# A nanobody against a helix-turn-helix domain

A lysine projecting from an otherwise nonpolar helix face was the most distinctive residue of the site studied here, on a helix-turn-helix domain protein from Acididesulfobacillus acetoxydans. Every complex was modelled and every binding outcome predicted; neither was measured.

Target sequence: MDSVGQLLAQLREEKGLSQAELAKLVGTTANHICDLERGKPGSIALLAKLAVVLDVPLEEVWLRGNRPEP

Starting nanobody sequence: EVQLVESGGGLVQPGGSLRLSCAASGRPIGDFVFGWFRQAPGQEREFVALIIMRSGIIDYSDSAKGRFTISRDNAKNTVYLQMNSLKPEDTGVYFCAALETWGSRGSYWGQGTQVTVSS

Here is the predicted structure of the unmutated complex.
């Protein structure tokens, strides 16, 4: 299972943002960003905000983590 | 392939109201995520409101809850932000952003509209 958290951390670092800076942009805490990057699930609303800010298709952060397996 | 044009900003007294518009062109917006972000002088850009068009899920920042309302008019391909009870702290440039739910492209951003709340 690919890690959405690893993708988020990579994209955040590519944009030169700390976890705290990203948290401020999307209205959450640095601890919450840290948890997401370590693999905890995120709400669709939070992932959508992150997708917008990080310039990544929502399908890469939402569907990868929520896609049902047959 | 999608262009976003914000409008509706201006100068308003504290306690006043403004309605911002984000007109999208190029494609119908029914499968998009739309967000409003703002940047105050000397501050980083911050989230204000978001709507996931397909599901109708809406989210607001703590500062926007109870005062701002995001809405849409699919026939006009437009998303709105109704801002009531405006405070000087709401002063800034407001940006509309859009992201396809499906697709390979990243986010689209407008150029911003200035909102100034001052006596």
């Amino acid at each position: 299972m690919d890690s959405v958290g690893q993708l988020l951390a990579q994209l955040r670092e590519e944009k030169g943002l700390s976890q705290a800076e990203l948290a401020k942009l999307v209205g959450t805490t640095a601890n919450h960003i840290c948890d997401l990057e370590r693999g905890k699930p995120g709400s669709i609303a939070l992932l959508a905000k992150l997708a917008v800010v990080l310039d990544v298709p929502l399908e890469e952060v939402w569907l990868r983590g929520n896609r049902p397996e047959p | 392939e999608v262009q976003l044009v914000e409008s509706g900003g201006g100068l308003v007294q504290p306690g006043g109201s403004l309605r911002l518009s984000c007109a999208a062109s190029g494609r119908p917006i029914g499968d998009f995520v739309f967000g409003w972000f703002r940047q105050a002088p000397g501050q980083e850009r911050e989230f204000v409101a978001l709507i996931i068009m397909r599901s109708g899920i809406i989210d607001y920042s703590d500062s926007a809850k109870g005062r701002f309302t995001i809405s849409r008019d699919n026939a006009k391909n437009t998303v709105y932000l109704q801002m009531n009870s405006l405070k000087p702290e709401d002063t800034g440039v407001y940006f509309c952003a859009a992201l396809e739910t499906w697709g390979s492209r990243g986010s689209y951003w407008g150029q911003g509209t200035q909102v100034t709340v001052s006596s």

Residues were numbered sequentially along each chain, without an antibody numbering scheme. In the starting model, the binder's CDR1 and CDR2 met the helix carrying that lysine, Lys49, while CDR3 reached toward the target's Asp55–Pro57 loop. Framework residues covered the target's Leu25, Val26, Val52 and Val53. All mutations were made in the binder, and each candidate was built on and compared with the baseline, the best design up to that point.

## CDR3 and the helix face

The first candidate combined Glu100Pro and Ser107Thr in CDR3. Glu100 had grazed the target's Leu58, while Ser107 had packed on Val52 and hydrogen-bonded to its backbone and to Asp55. With both mutations present, the predicted hold on the target tightened, and this became the baseline. Thr107 kept the bond to Val52 and its own backbone bond to Asp55, but lost the other contacts. The binder's Leu99 gained the target's Pro57, and Trp102 left Leu63. Proline may have stiffened CDR3, although neither mutation could be credited alone.

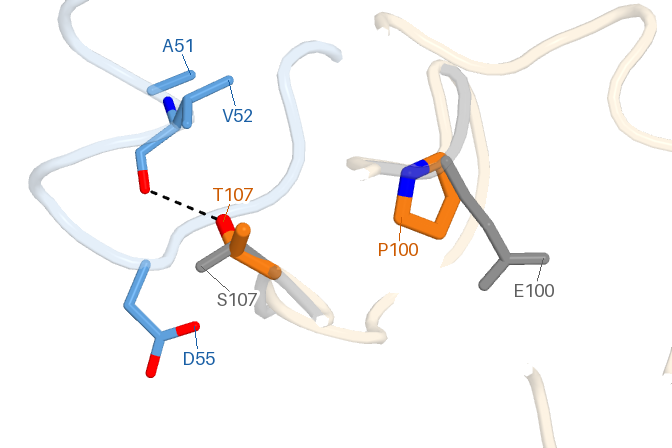
Ser107Thr and Glu100Pro near the target's Ala51, Val52 and Asp55, with old side chains gray, new ones orange and target residues blue. Dashes in these pictures mark polar contacts in a single prediction; the text follows the consensus of the predictions, so the two can differ.

Leu50Trp altered a CDR2 leucine that lay against the target's Ala48 and Lys49. The models indicated that binding would probably be severely compromised. No reliable pose emerged, suggesting that the indole ring was too bulky to fit against the helix.

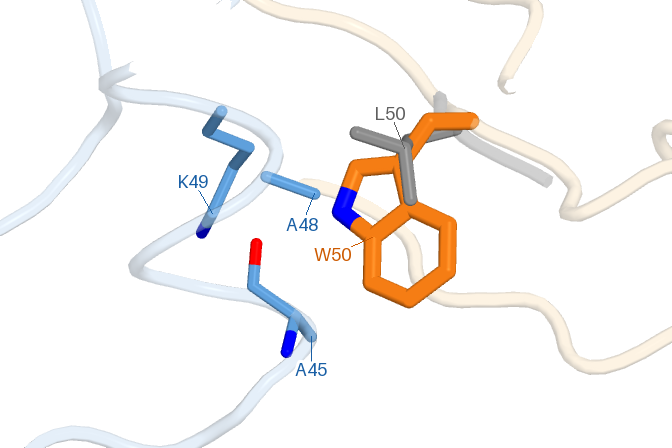
Leu50Trp, laid onto the baseline pose, beside the target's Ala45, Ala48 and Lys49.

Thr101Asn and Gly103Lys changed CDR3 residues whose backbones hydrogen-bonded to the target's Glu59. Predicted affinity fell steeply, and the binder could not be placed with confidence. Lysine might have complemented the glutamate, but losing glycine's flexibility may have distorted the loop. The asparagine could also have been responsible.

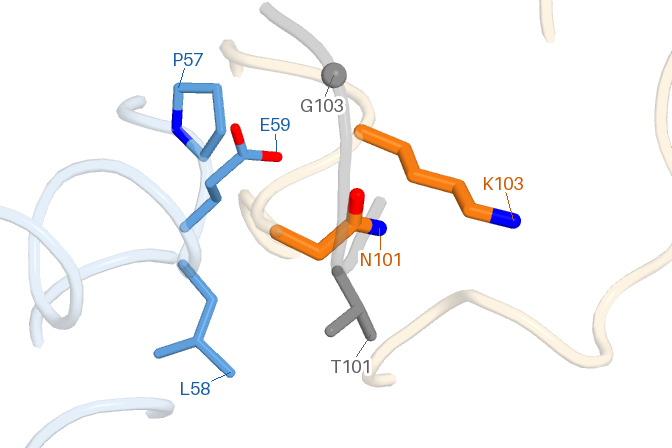
Thr101Asn and Gly103Lys, laid onto the baseline pose, near the target's Pro57, Leu58 and Glu59.

Val33Ala was examined in CDR1, where valine rested on the target's Ala48. Modelled binding was diminished. Alanine made no lasting contact, the binder's Leu50 shifted from the target's Lys49 to Ala45, and Leu99 lost Pro57. The shorter side chain probably left a gap that unsettled the surrounding packing.

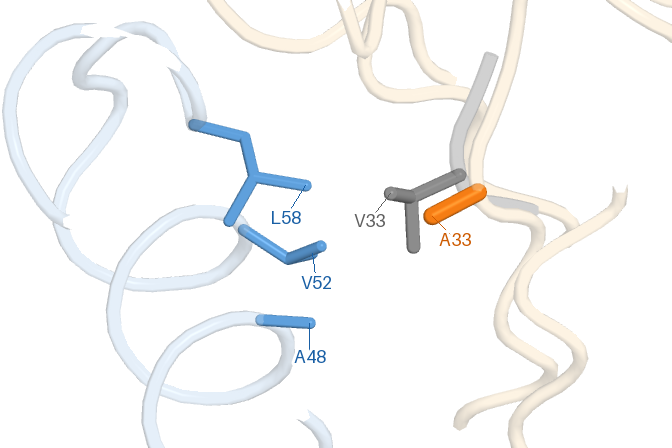
Val33Ala near the target's Ala48, Val52 and Leu58.

## CDR3 along the target's loop

Leu99Val shortened a side chain that packed against the target's Ala51, Val52, Pro57 and Leu58. It was expected to improve binding, and it joined the earlier pair of mutations in the baseline. Valine retained only Ala51 and Val52, but the binder's Pro100 gained a backbone hydrogen bond with Leu58, and Arg105 settled onto the target's Val56 and Pro57. The smaller residue apparently let the rest of CDR3 lie closer.

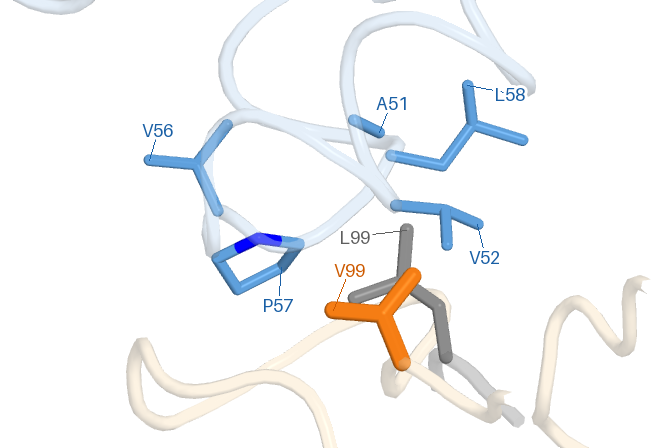
Leu99Val among the target's Ala51, Val52, Val56, Pro57 and Leu58.

Val99Ile was paired with Ser104Asp, at a serine that only brushed the target's Pro57. Together they greatly loosened the predicted hold. Ile99 added the target's Leu58 to valine's contacts and the binder's Thr101 and Gly103 gained contacts, but Val33 lost the target's Val52 and Leu58, and the binder's Ile52 also lost Leu58. Isoleucine may have displaced these neighbours, or aspartate may have been repelled by the target's nearby Asp55, Glu59 and Glu60.

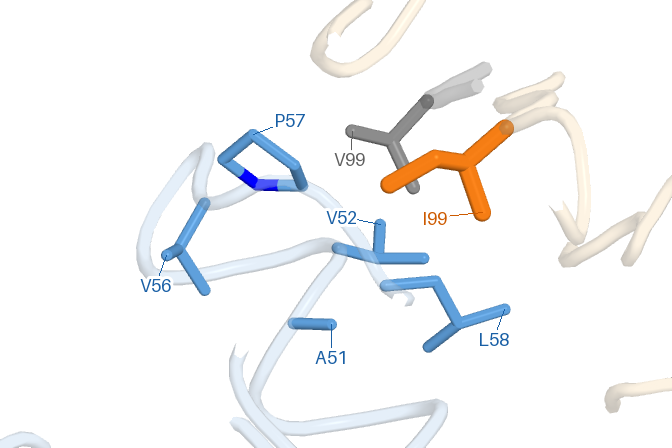
Val99Ile near the target's Ala51, Val52 and Leu58.

Thr101Ile replaced a residue whose backbone now bonded with those of the target's Leu58 and Glu59. The models suggested that binding would be essentially untouched, and the baseline was retained. Isoleucine preserved this pairing, probably because main-chain bonds had no need of the threonine hydroxyl.

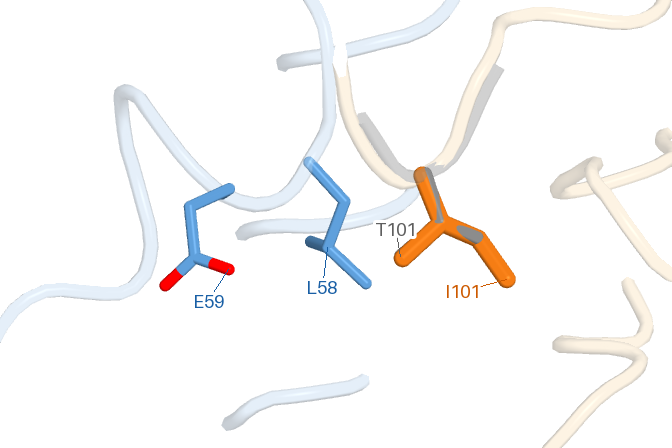
Thr101Ile beside the target's Leu58 and Glu59.

Trp102Arg put a positive charge where tryptophan had leaned on the target's Glu59. Predicted affinity stayed about level, so the mutation was not kept. Arginine maintained the packing and added a salt bridge to Glu59. If that pair was exposed to water, the cost of desolvating the charges may have cancelled their attraction.

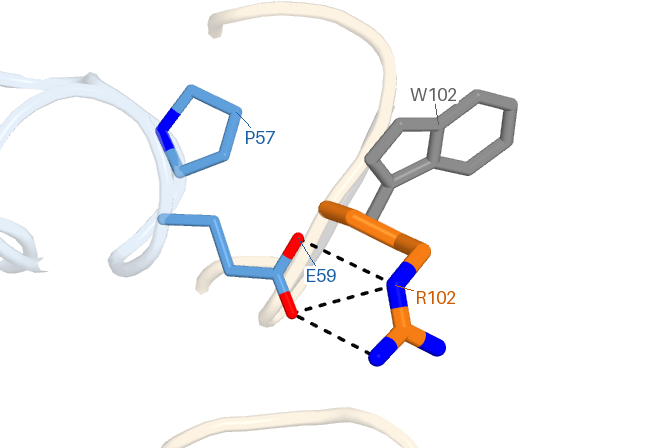
Trp102Arg near the target's Pro57 and Glu59.

## CDR2 around the target's Lys49

Asp59Ile was examined at a binder aspartate that packed on the target's Ala45 and formed a salt bridge with Lys49. Computed binding was greatly diminished. Isoleucine still touched Ala45, but the bridge was gone. Unlike the charge pair just tested, this one appeared to matter, perhaps because the lysine was partly enclosed by the binder's Phe47 and Leu50.

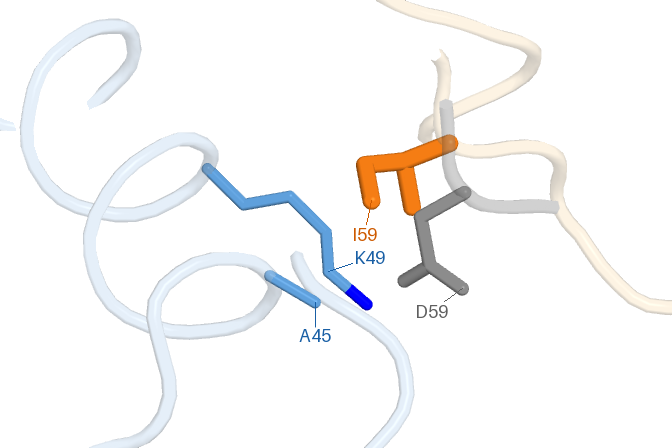
Asp59Ile beside the target's Ala45 and Lys49.

Asp59Thr placed a small, neutral, polar residue against the same target residues. It was expected to weaken binding, though less severely than isoleucine. Threonine likewise kept Ala45 without the bridge, and small packing gains in CDR3 did not compensate. A hydroxyl was probably easier to tolerate beside the lysine than pure hydrocarbon, yet no substitute for a negative charge.

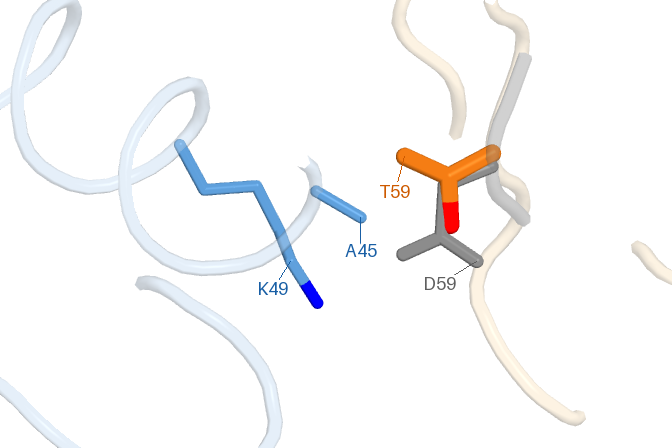
Asp59Thr beside the target's Ala45 and Lys49.

Leu50Gln exchanged the leucine on the target's Ala48 and Lys49 for a polar residue of similar size. With glutamine present, the predicted hold loosened drastically, and no dependable pose was found. An amide was probably ill suited to a surface formed by alanine's methyl group and lysine's hydrocarbon stem.

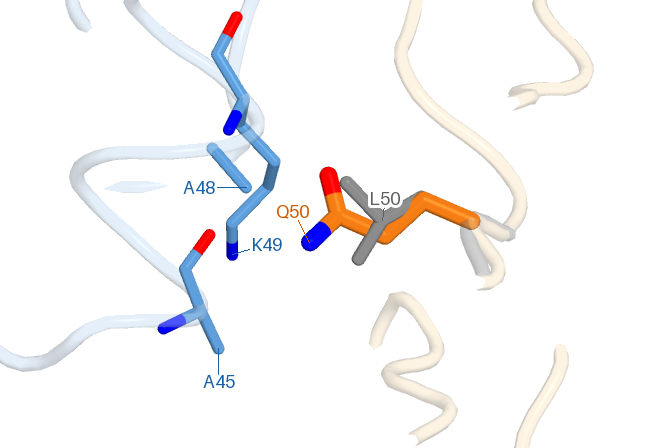
Leu50Gln, laid onto the baseline pose, beside the target's Ala45, Ala48 and Lys49.

Arg54Ser removed a CDR2 arginine that made glancing contact with the target's Glu59. Binding would probably be unaffected, according to the models, and the baseline stood. Serine had no persistent contact with the target, which suggested that the arginine had contributed little despite its complementary charge.

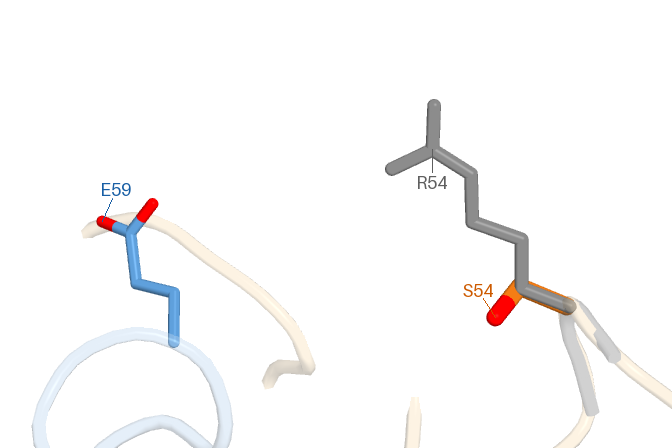
Arg54Ser near the target's Glu59.

Leu50Phe offered the target's Ala48 and Lys49 an aromatic ring in place of leucine. Predicted affinity dropped sharply. Phenylalanine kept both contacts and added Ala45, so the contacts alone did not explain the loss. As with tryptophan, the ring may have been too large or rigid for the space, even though it was nonpolar.

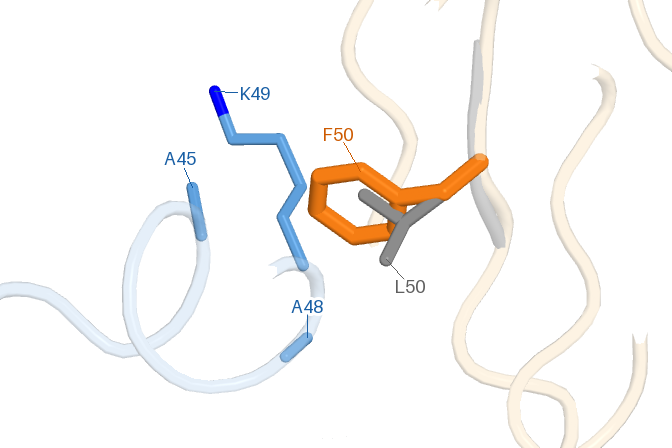
Leu50Phe against the target's Ala45, Ala48 and Lys49.

## The CDR loops at the rim and centre

Gly103Ala and Ser104Asn were examined together, at CDR3 positions that only skimmed the target's Pro57. Modelled binding was reduced. The new residues skimmed Pro57 just as before, leaving no explanation in the contacts. The loop may have preferred glycine and serine for its own conformation, but the mutations were not tested separately.

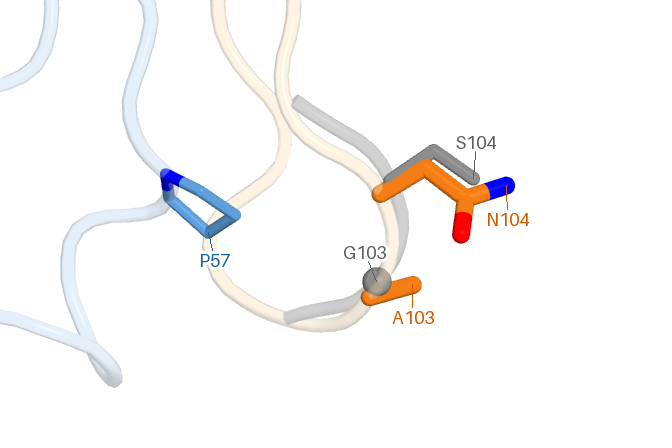
Gly103Ala and Ser104Asn near the target's Pro57.

Arg54Ser returned alongside Trp102Thr, replacing both the arginine that grazed the target's Glu59 and the tryptophan that packed on it. The pair was expected to leave binding much as it was, and was not adopted. Ser54 again had no steady contact, while Thr102 still packed on Glu59. Since threonine and arginine each served about as well as tryptophan, position 102 appeared permissive.

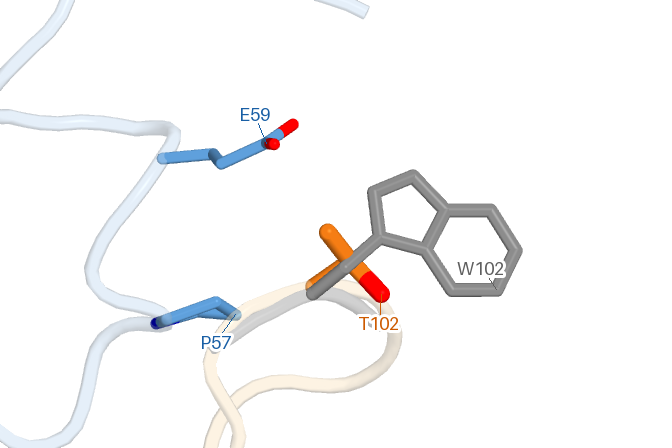
Trp102Thr near the target's Pro57 and Glu59.

Leu50Asn introduced a short amide at the contact with the target's Ala48 and Lys49. With this mutation, the predicted hold was far looser, and the modelling settled on no credible pose. Asparagine was branched like leucine, so the result suggested that the position needed nonpolar character as well as a suitable shape.

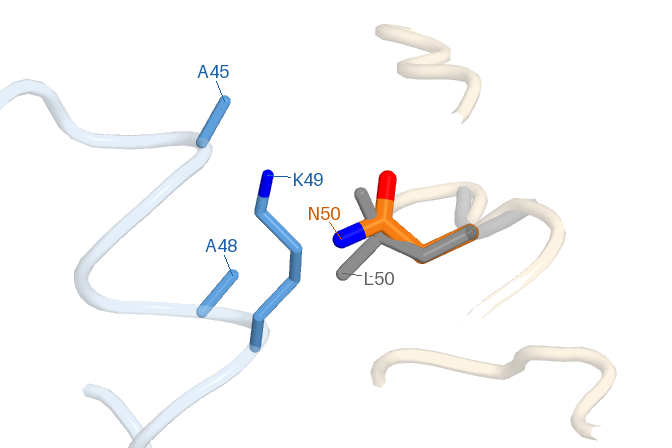
Leu50Asn, laid onto the baseline pose, beside the target's Ala45, Ala48 and Lys49.

Arg54Leu and Val99Pro changed the arginine near the target's Glu59 and the valine on Ala51 and Val52. The models indicated that binding would probably suffer badly. Leu54 had no stable contact and Pro99 kept valine's partners, but the surroundings rearranged. The binder's Val33 traded the target's Val52 for Ala48, Pro100 gained Asp55 and Val56, and both Ile52's packing and Thr101's backbone bond to the target's Leu58 disappeared. Because serine had been tolerated at position 54, backbone strain from consecutive prolines seemed the likelier cause, though it was not isolated.

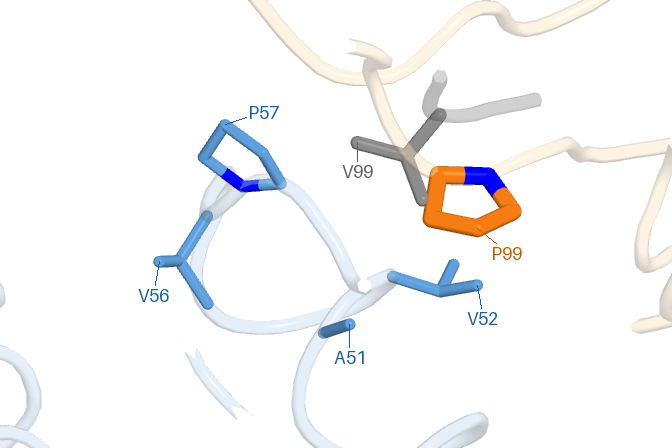
Val99Pro near the target's Ala51, Val52, Val56 and Pro57.

Val33Leu was combined with Thr107Asn. In this baseline, Val33 packed on the target's Val52 and Leu58, and Thr107 both packed on and hydrogen-bonded to Val52 and Asp55. Predicted affinity declined steeply. Leu33 additionally reached the target's Ala48, while Asn107 stopped packing on Val52 and bonded to Asp55 through its backbone instead. The binder's Gly106 lost its backbone bond with Asp55. Crowding at position 33 or a disturbed fit at 107 could each have accounted for the decline.

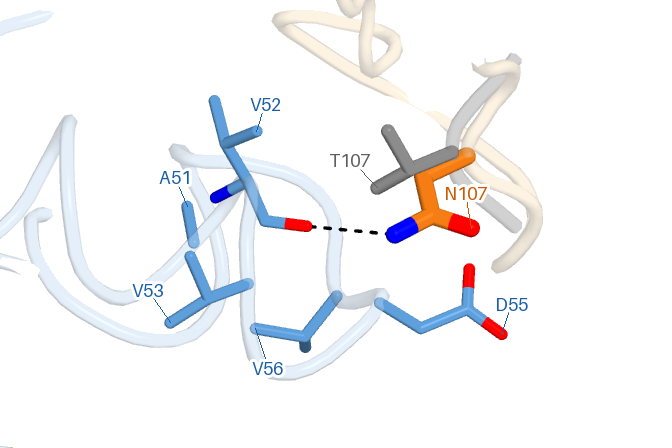
Thr107Asn near the target's Val52, Val53 and Asp55.

Val99Gln was examined alone, replacing the valine on the target's Ala51 and Val52 with a longer, polar residue. Computed binding was weakened. Glutamine kept Val52, left Ala51, and reached the target's Val56 and Pro57, hydrogen-bonding to the Val56 backbone. The binder's Pro100, however, lost its backbone bond with Leu58. That bond had also been absent with leucine at position 99, suggesting that longer side chains held the loop away.

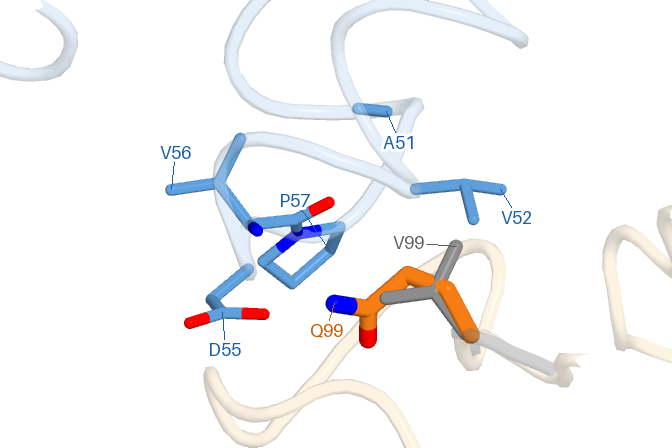
Val99Gln among the target's Ala51, Val52, Val56 and Pro57.

## The interface as a whole

The best design carried Leu99Val, Glu100Pro and Ser107Thr. It was predicted to bind far better than the starting nanobody, with moderate confidence in its modelled interface.

Final sequence: EVQLVESGGGLVQPGGSLRLSCAASGRPIGDFVFGWFRQAPGQEREFVALIIMRSGIIDYSDSAKGRFTISRDNAKNTVYLQMNSLKPEDTGVYFCAAVPTWGSRGTYWGQGTQVTVSS

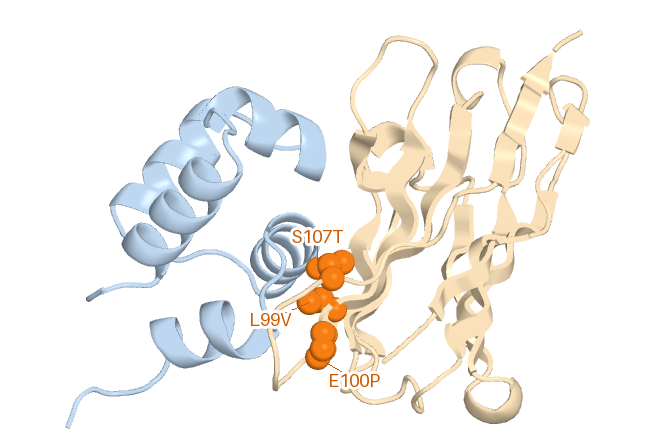
The final complex, with the target pale blue, the binder pale orange and side chains that differ from the start shown as orange spheres.

The predictions favoured closely fitted aliphatic side chains against the target's Ala48, Ala51, Val52 and Leu58, namely leucine at binder position 50 and valine at 33 and 99. They also favoured a negative charge at binder position 59, facing the target's Lys49. The framework's Phe37, Arg45, Phe47 and Trp109 supplied further packing, and its Glu44 remained near the target's like-charged Glu21, but none of these was varied.

From the target's Asp55 to Glu59, the preferred CDR3 bound largely through backbone hydrogen bonds, with Pro100 and Thr107 in place and Arg105 forming a salt bridge to the target's Glu60. Binder positions 54, 101 and 102 tolerated substitution without predicted gain, whereas every candidate that altered Gly103 or Ser104 fared worse, always with more than one mutation present. The models argued against aromatic or polar residues at position 50, a neutral residue at 59, alanine at 33 and long side chains at 99. Overall, they favoured a compact nonpolar fit, a charged partner for the lysine and room for CDR3 to pair with the target's backbone.